# Mutating a nanobody against a Neisseriaceae HMA domain

The target is an HMA domain-containing protein from Neisseriaceae, possibly a single domain of it, and the binder is a nanobody (VHH). Every structure and binding outcome here comes from computation rather than experiment.

Target sequence: MAQTRLTASGVSSQADVDKIVTAGEAVAGARFVNVKLDDGTVVVTHSDDFNVEDFKTALKAAGYPAV

Starting nanobody: QVQLVESGGGLVQAGGSLRLSCAASGRTFSTYTMGWFRQAPGKEREIVGAIRGSDGSTYYADSVRGRVTISRDYAQNTVYLQMNSLKPEDTAVYYCAASEFTFSGRGFIEDLIDYWGQGTQVTVSS

Numbering runs sequentially along each chain, without an antibody scheme.

The starting design sits mainly on CDR3. Its Phe101 lies across target strand residues Asn34, Val35, Lys36, Thr41 and Val43, and its Thr102 pairs backbone to backbone with Val35. Binder Ser104 hydrogen-bonds to Glu25 on a target helix, while binder Arg106 reaches the target backbone at Glu25, Ala30 and Arg31. Further along the loop, Phe108, Ile109 and Leu112 cover the patch formed by target Phe32, Asn34 and Val43.

From CDR2, Ser54 hydrogen-bonds to target Gln14, and Arg52 forms a salt bridge with target Asp18. Binder Asp55 and Glu100 lie near like charges, target Asp18 and Asp38 respectively.

Each candidate is built on, and compared with, the best design so far, called the template.

## 1. I109V

I109V ranks worse than the starting design. Valine still rests against target Phe32, and a salt bridge appears between binder Glu100 and target Lys36. With one carbon fewer, valine may cover the aromatic ring less fully.

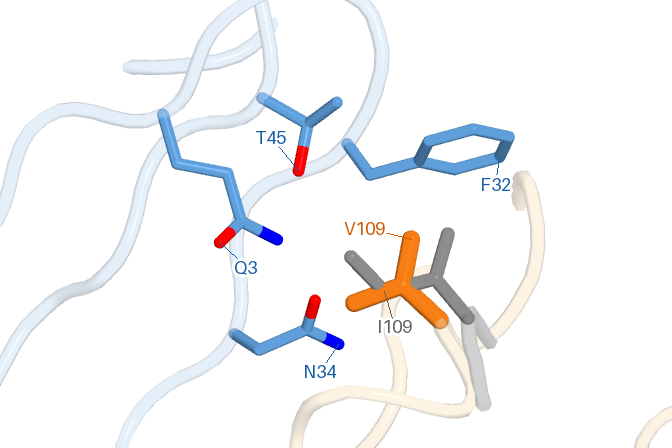
I109V, with the old side chain gray, the new one orange, and target residues including Phe32 and Asn34 blue. Dashes in these pictures mark polar contacts in a single prediction; only those that persist from model to model count as bonds in the text.

## 2. S104Y

S104Y is a predicted loss. Serine's hydrogen bond to target Glu25 gives way to tyrosine packing against Asp18 and Val21 on the same helix. Binder Arg106 also loses its bond to the Glu25 backbone, and binder Phe108 leaves target Asn34, suggesting that the ring displaces the loop.

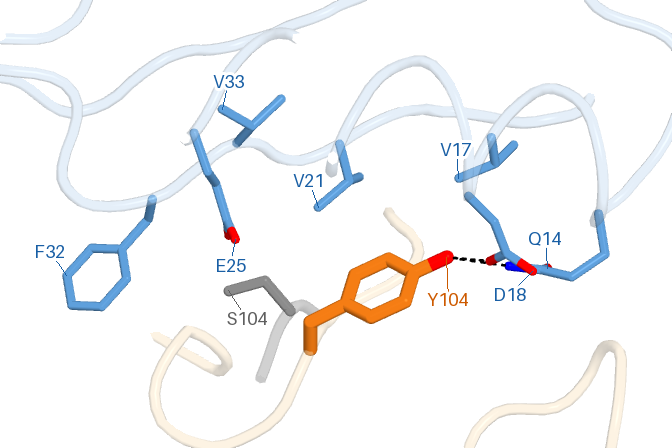
S104Y beside target Asp18, Val21 and Glu25.

## 3. D55E+R106S

D55E+R106S is far inferior by the score. Binder Glu55 escapes the like charge of target Asp18 but only grazes Gln14. Binder Ser106 still meets target Phe32, yet lacks arginine's bonds to the backbone of Glu25, Ala30 and Arg31. That lost network is the likelier cause, though neither mutation is tested alone.

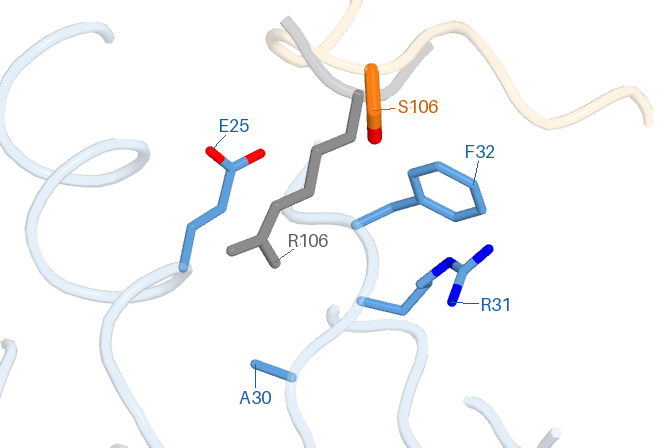
R106S with target Glu25, Ala30, Arg31 and Phe32.

## 4. T102D+G105N

Together, T102D+G105N rank worse. Binder Asp102 keeps the backbone pairing and bonds to target Gln14, but gives up packing against Val17 and brings negative charge near Asp18. Binder Asn105, like the glycine, hardly reaches the target. Charge repulsion may contribute, as may the contacts that binder Ser54 and Arg106 lose.

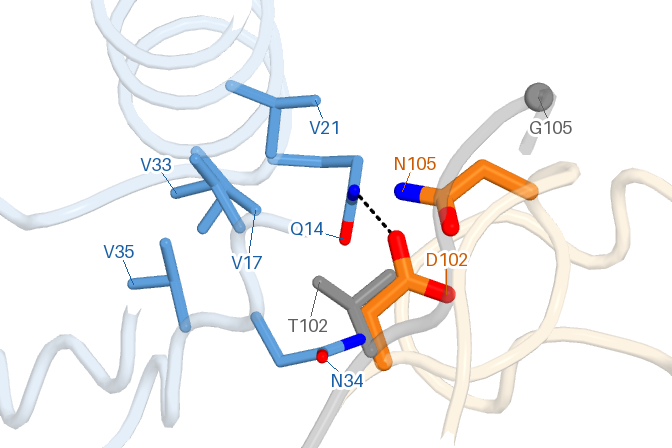
T102D+G105N near target Gln14, Val17, Val21 and Val35.

## 5. G107Y

G107Y is inferior by the score. Glycine lies at the edge of contact with target Phe32 and Asn34, and tyrosine merely brushes Phe32. Neighboring Arg106 loses its hold on target Glu25 and Ala30, so the ring seems to disturb the loop while adding little.

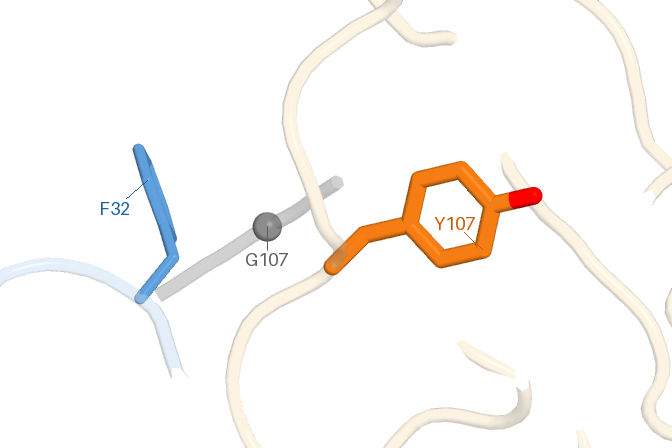
G107Y next to target Phe32.

## 6. F101L

F101L brings a large predicted loss. Phenylalanine spans the target strands from Asn34 to Val43, whereas the leucine variant cannot be placed reliably. A broad, flat ring probably covers this surface in a way that a smaller, branched hydrophobe cannot.

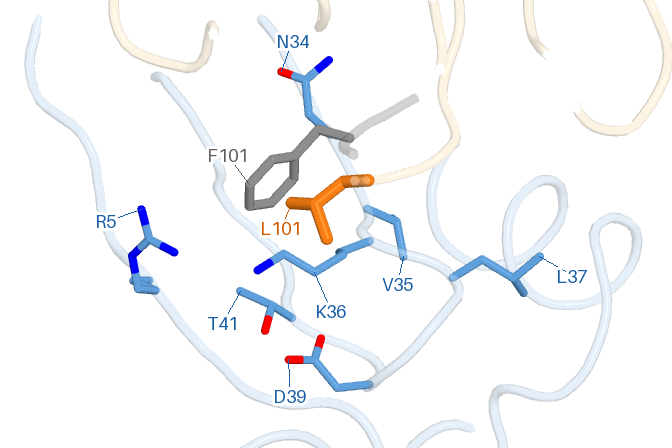
F101L laid onto the template's pose, with target Asn34, Val35, Lys36 and Thr41.

## 7. D111N+L112V

D111N+L112V ranks better and becomes the template. Where binder Asp111 only skims target Gln3, the neutral Asn111 settles against it and hydrogen-bonds to target Thr45. Binder Val112 keeps leucine's contacts with target Asn34 and Val43, although binder Phe108 slips from Asn34. An amide can donate as well as accept hydrogen bonds, which may suit this polar patch, but the credit belongs to the pair.

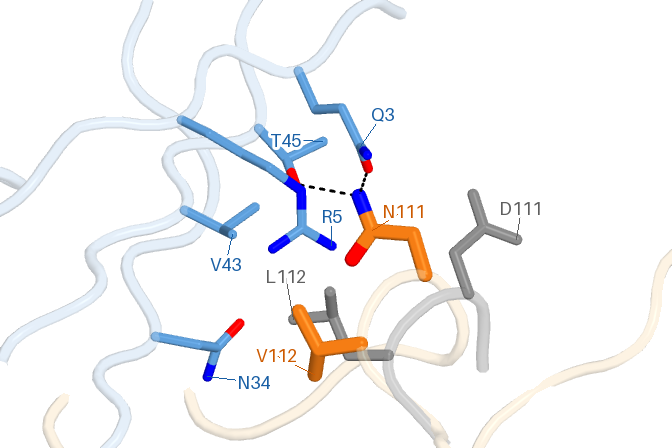
D111N+L112V among target Gln3, Asn34, Val43 and Thr45.

## 8. S54F

On the new template, S54F ranks far worse. Serine nestles against target Gln14 and hydrogen-bonds to it, while phenylalanine has no hydroxyl and makes scant contact. A salt bridge gained between binder Arg52 and target Asp18 does not compensate. The site appears to prefer a small polar group.

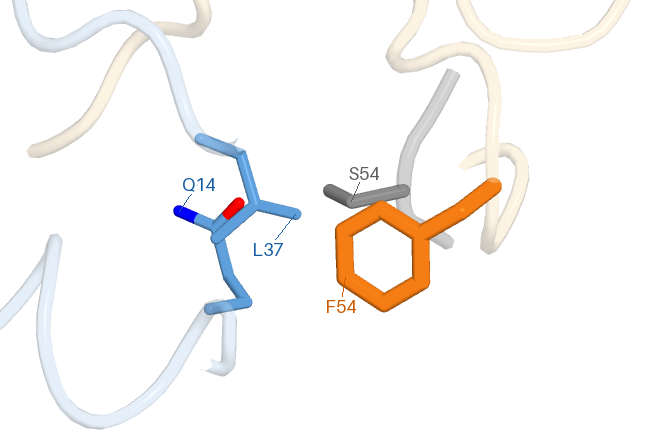
S54F with target Gln14 and Leu37.

## 9. R106N+F108S

The predicted loss from R106N+F108S is large, and no dependable pose emerges. In the template, Arg106 bonds extensively to the target backbone, while Phe108 scarcely meets target Asn34. This points toward the arginine, although the phenylalanine could also support the loop's shape.

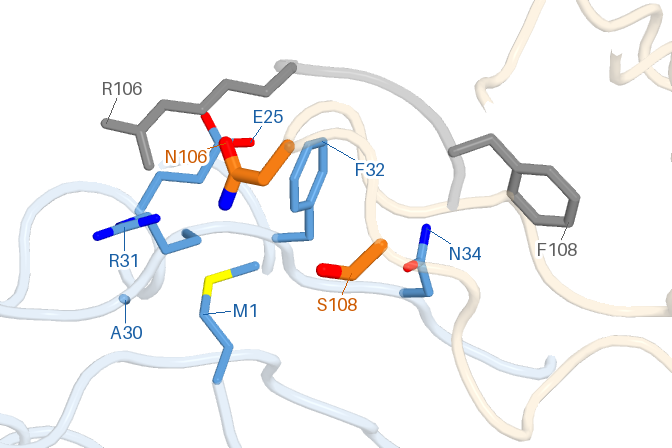
R106N+F108S overlaid on the template's pose, near target Glu25, Arg31, Phe32 and Asn34.

## 10. E100K

By the score, E100K is far inferior. Both side chains lie against target Lys36, and the mutation removes the like-charge pairing with target Asp38. However, it sets one lysine beside another, which plausibly costs more than it relieves.

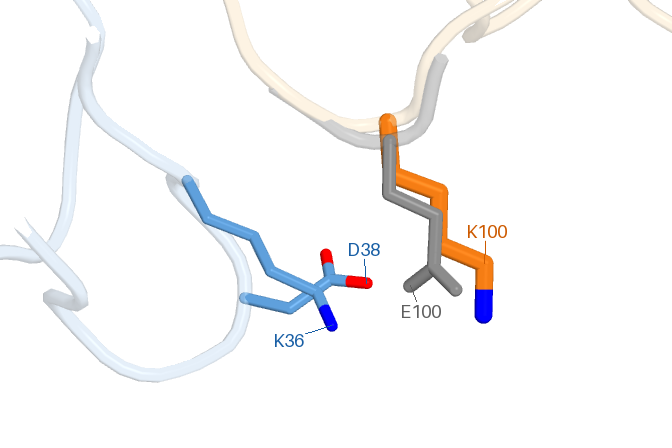
E100K beside target Lys36 and Asp38.

## 11. S104G+R106N

S104G+R106N ranks far worse. In this template, Ser104 hydrogen-bonds to target Asp18 and fits against Asp18 and Val21; glycine retains only a faint touch on Val21. Binder Asn106 still bonds to target Glu25 and the Arg31 backbone but no longer reaches Ala30. Shorter reach, the missing hydroxyl and a looser loop could all contribute.

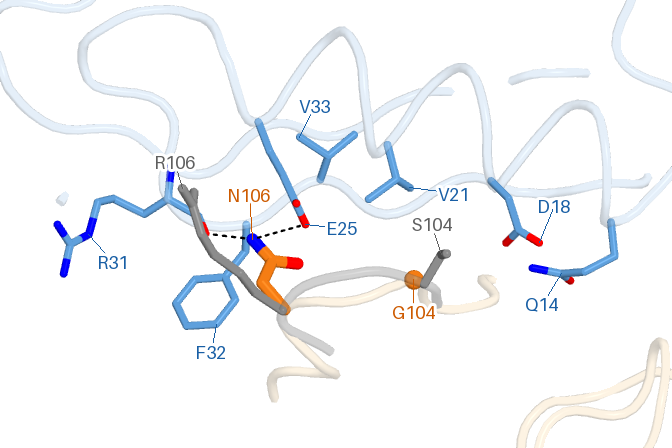
S104G+R106N with target Asp18, Val21, Glu25 and Arg31.

## 12. G107N

G107N is a predicted gain and joins D111N+L112V in the template. Glycine offers only a backbone hydrogen bond to target Asn34. Asparagine keeps it and adds bonds to target Glu25, Asn34 and the Val33 backbone, linking helix and strand.

Some contacts go, including binder Thr102's backbone bond to target Asn34 and binder Arg106's packing against target Glu25. Even so, the compact amide seems to find polar partners that the tyrosine tried here earlier does not.

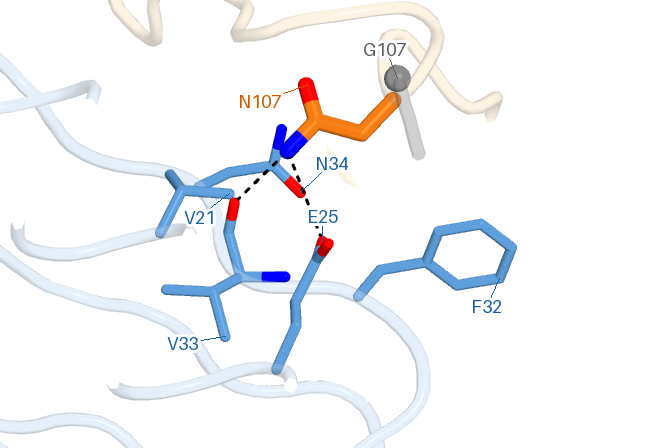
G107N among target Glu25, Val33 and Asn34.

## 13. S104M

S104M proves far inferior by the score. Methionine preserves packing against target Asp18 and Val21 but cannot replace serine's hydrogen bond to Asp18. Binder Asn107 also loses a bond to target Asn34. As with tyrosine, extra bulk here appears to unsettle nearby contacts.

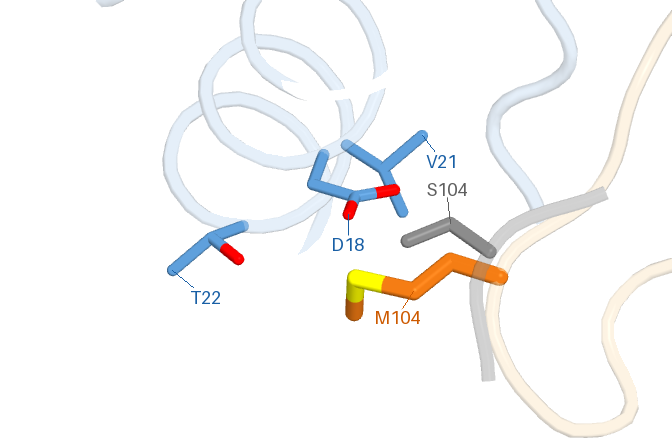
S104M near target Asp18, Val21 and Thr22.

## 14. T102Y+S104M

T102Y+S104M gives a large predicted loss, with no trustworthy placement on the target. The template's Thr102 bonds to target Gln14 and touches Val17, in a space that tyrosine may overfill. Since S104M alone already ranks far worse, tyrosine's own effect is unknown.

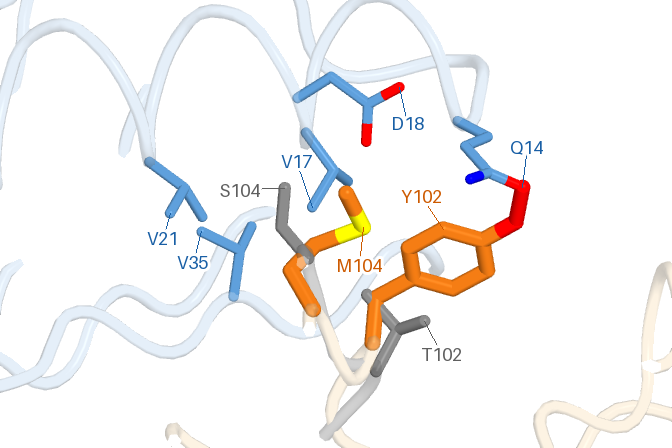
T102Y+S104M with target Gln14, Val17, Asp18 and Val21.

## 15. V112Y

V112Y ranks far worse. Valine simply rests on target Asn34, whereas tyrosine also lies against Phe32 and Val43 and hydrogen-bonds to Thr45 and the strand backbone. Meanwhile, binder Thr102 loses target Gln14 and Val17, and binder Ser104 loses packing against target Asp18. The larger residue may gain its strand contacts by levering CDR3 off the helix.

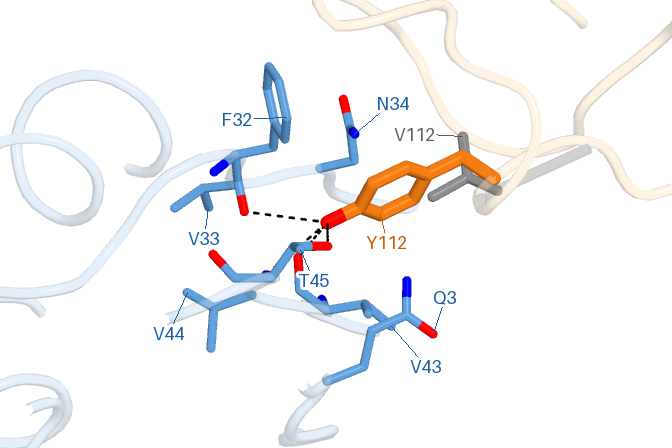
V112Y against target Phe32, Asn34, Val43 and Thr45.

## 16. R52Y+S104D

With R52Y+S104D, the predicted loss is large and the pose too uncertain to read. In the template, Arg52 touches target Gln14 and Ser104 bonds to target Asp18. Removing a positive charge and adding a negative one near that acidic helix is plausibly unfavorable, but the effects cannot be separated.

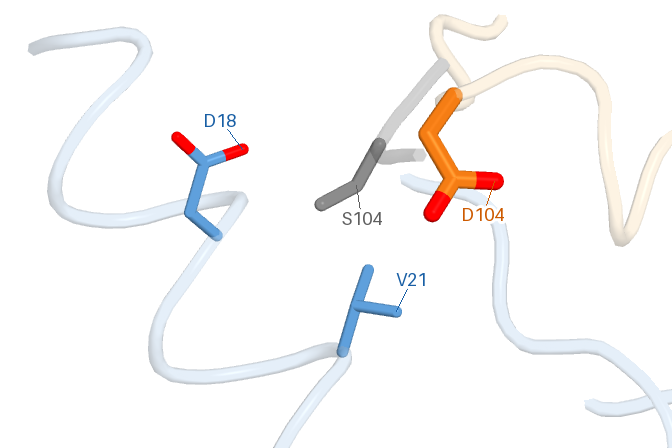
S104D placed on the template's pose, beside target Asp18 and Val21.

## 17. S54T+E100D

S54T+E100D ranks worse. Binder Thr54 contacts target Leu37 in place of serine's bond to Gln14. Binder Asp100 still touches target Lys36, but loses the salt bridge that Glu100 makes in this template and sits near target Asp38. Both mutations conserve chemistry, so shape and reach probably matter.

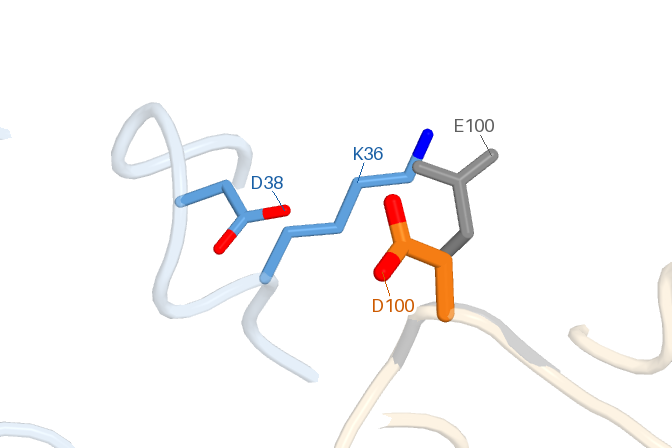
E100D with target Lys36 and Asp38.

## The final design

The best design carries G107N+D111N+L112V. It ranks far better than the start, and its interface is predicted with confidence.

Final nanobody: QVQLVESGGGLVQAGGSLRLSCAASGRTFSTYTMGWFRQAPGKEREIVGAIRGSDGSTYYADSVRGRVTISRDYAQNTVYLQMNSLKPEDTAVYYCAASEFTFSGRNFIENVIDYWGQGTQVTVSS

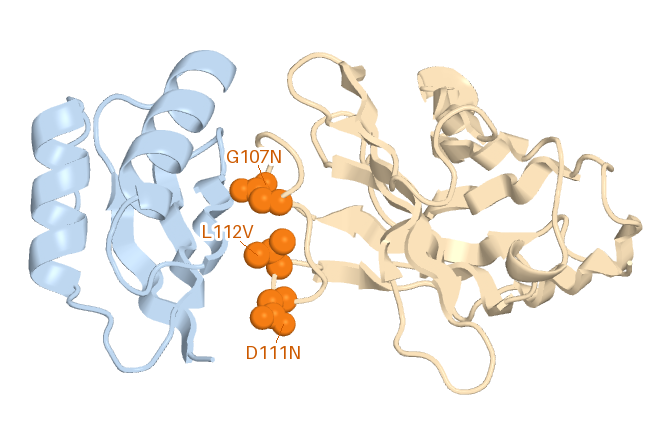
The whole final complex, with the target pale blue, the binder pale orange and the side chains of G107N+D111N+L112V as orange spheres.

## What this target wants from a binder

The predictions favor a CDR3 that holds the target's strands and helix together. On the strands, they favor an aromatic ring at binder position 101, backbone pairing between binder Thr102 and target Val35, and isoleucine at binder 109 over target Phe32. Glutamate at binder 100 has the charge and length to pair with target Lys36.

Toward the helix, compact hydrogen-bonding side chains fare best: binder Ser54 and Thr102 for target Gln14, binder Ser104 for target Asp18, and binder Asn107 between target Glu25 and Asn34.

Binder Asn111 and Val112 are favored as a pair, although Asn111 is not among the final contacts. Neither is binder Arg106, yet every candidate replacing it ranks far worse. Those all carry a second mutation and precede G107N, so keeping the arginine is a cautious choice.

The predictions argue against bulky replacements at binder positions 54, 104, 107 and 112, smaller hydrophobes at 101 and 109, lysine at 100, and new acidic groups near target Asp18. They favor added contacts chiefly when the rest of the loop stays seated.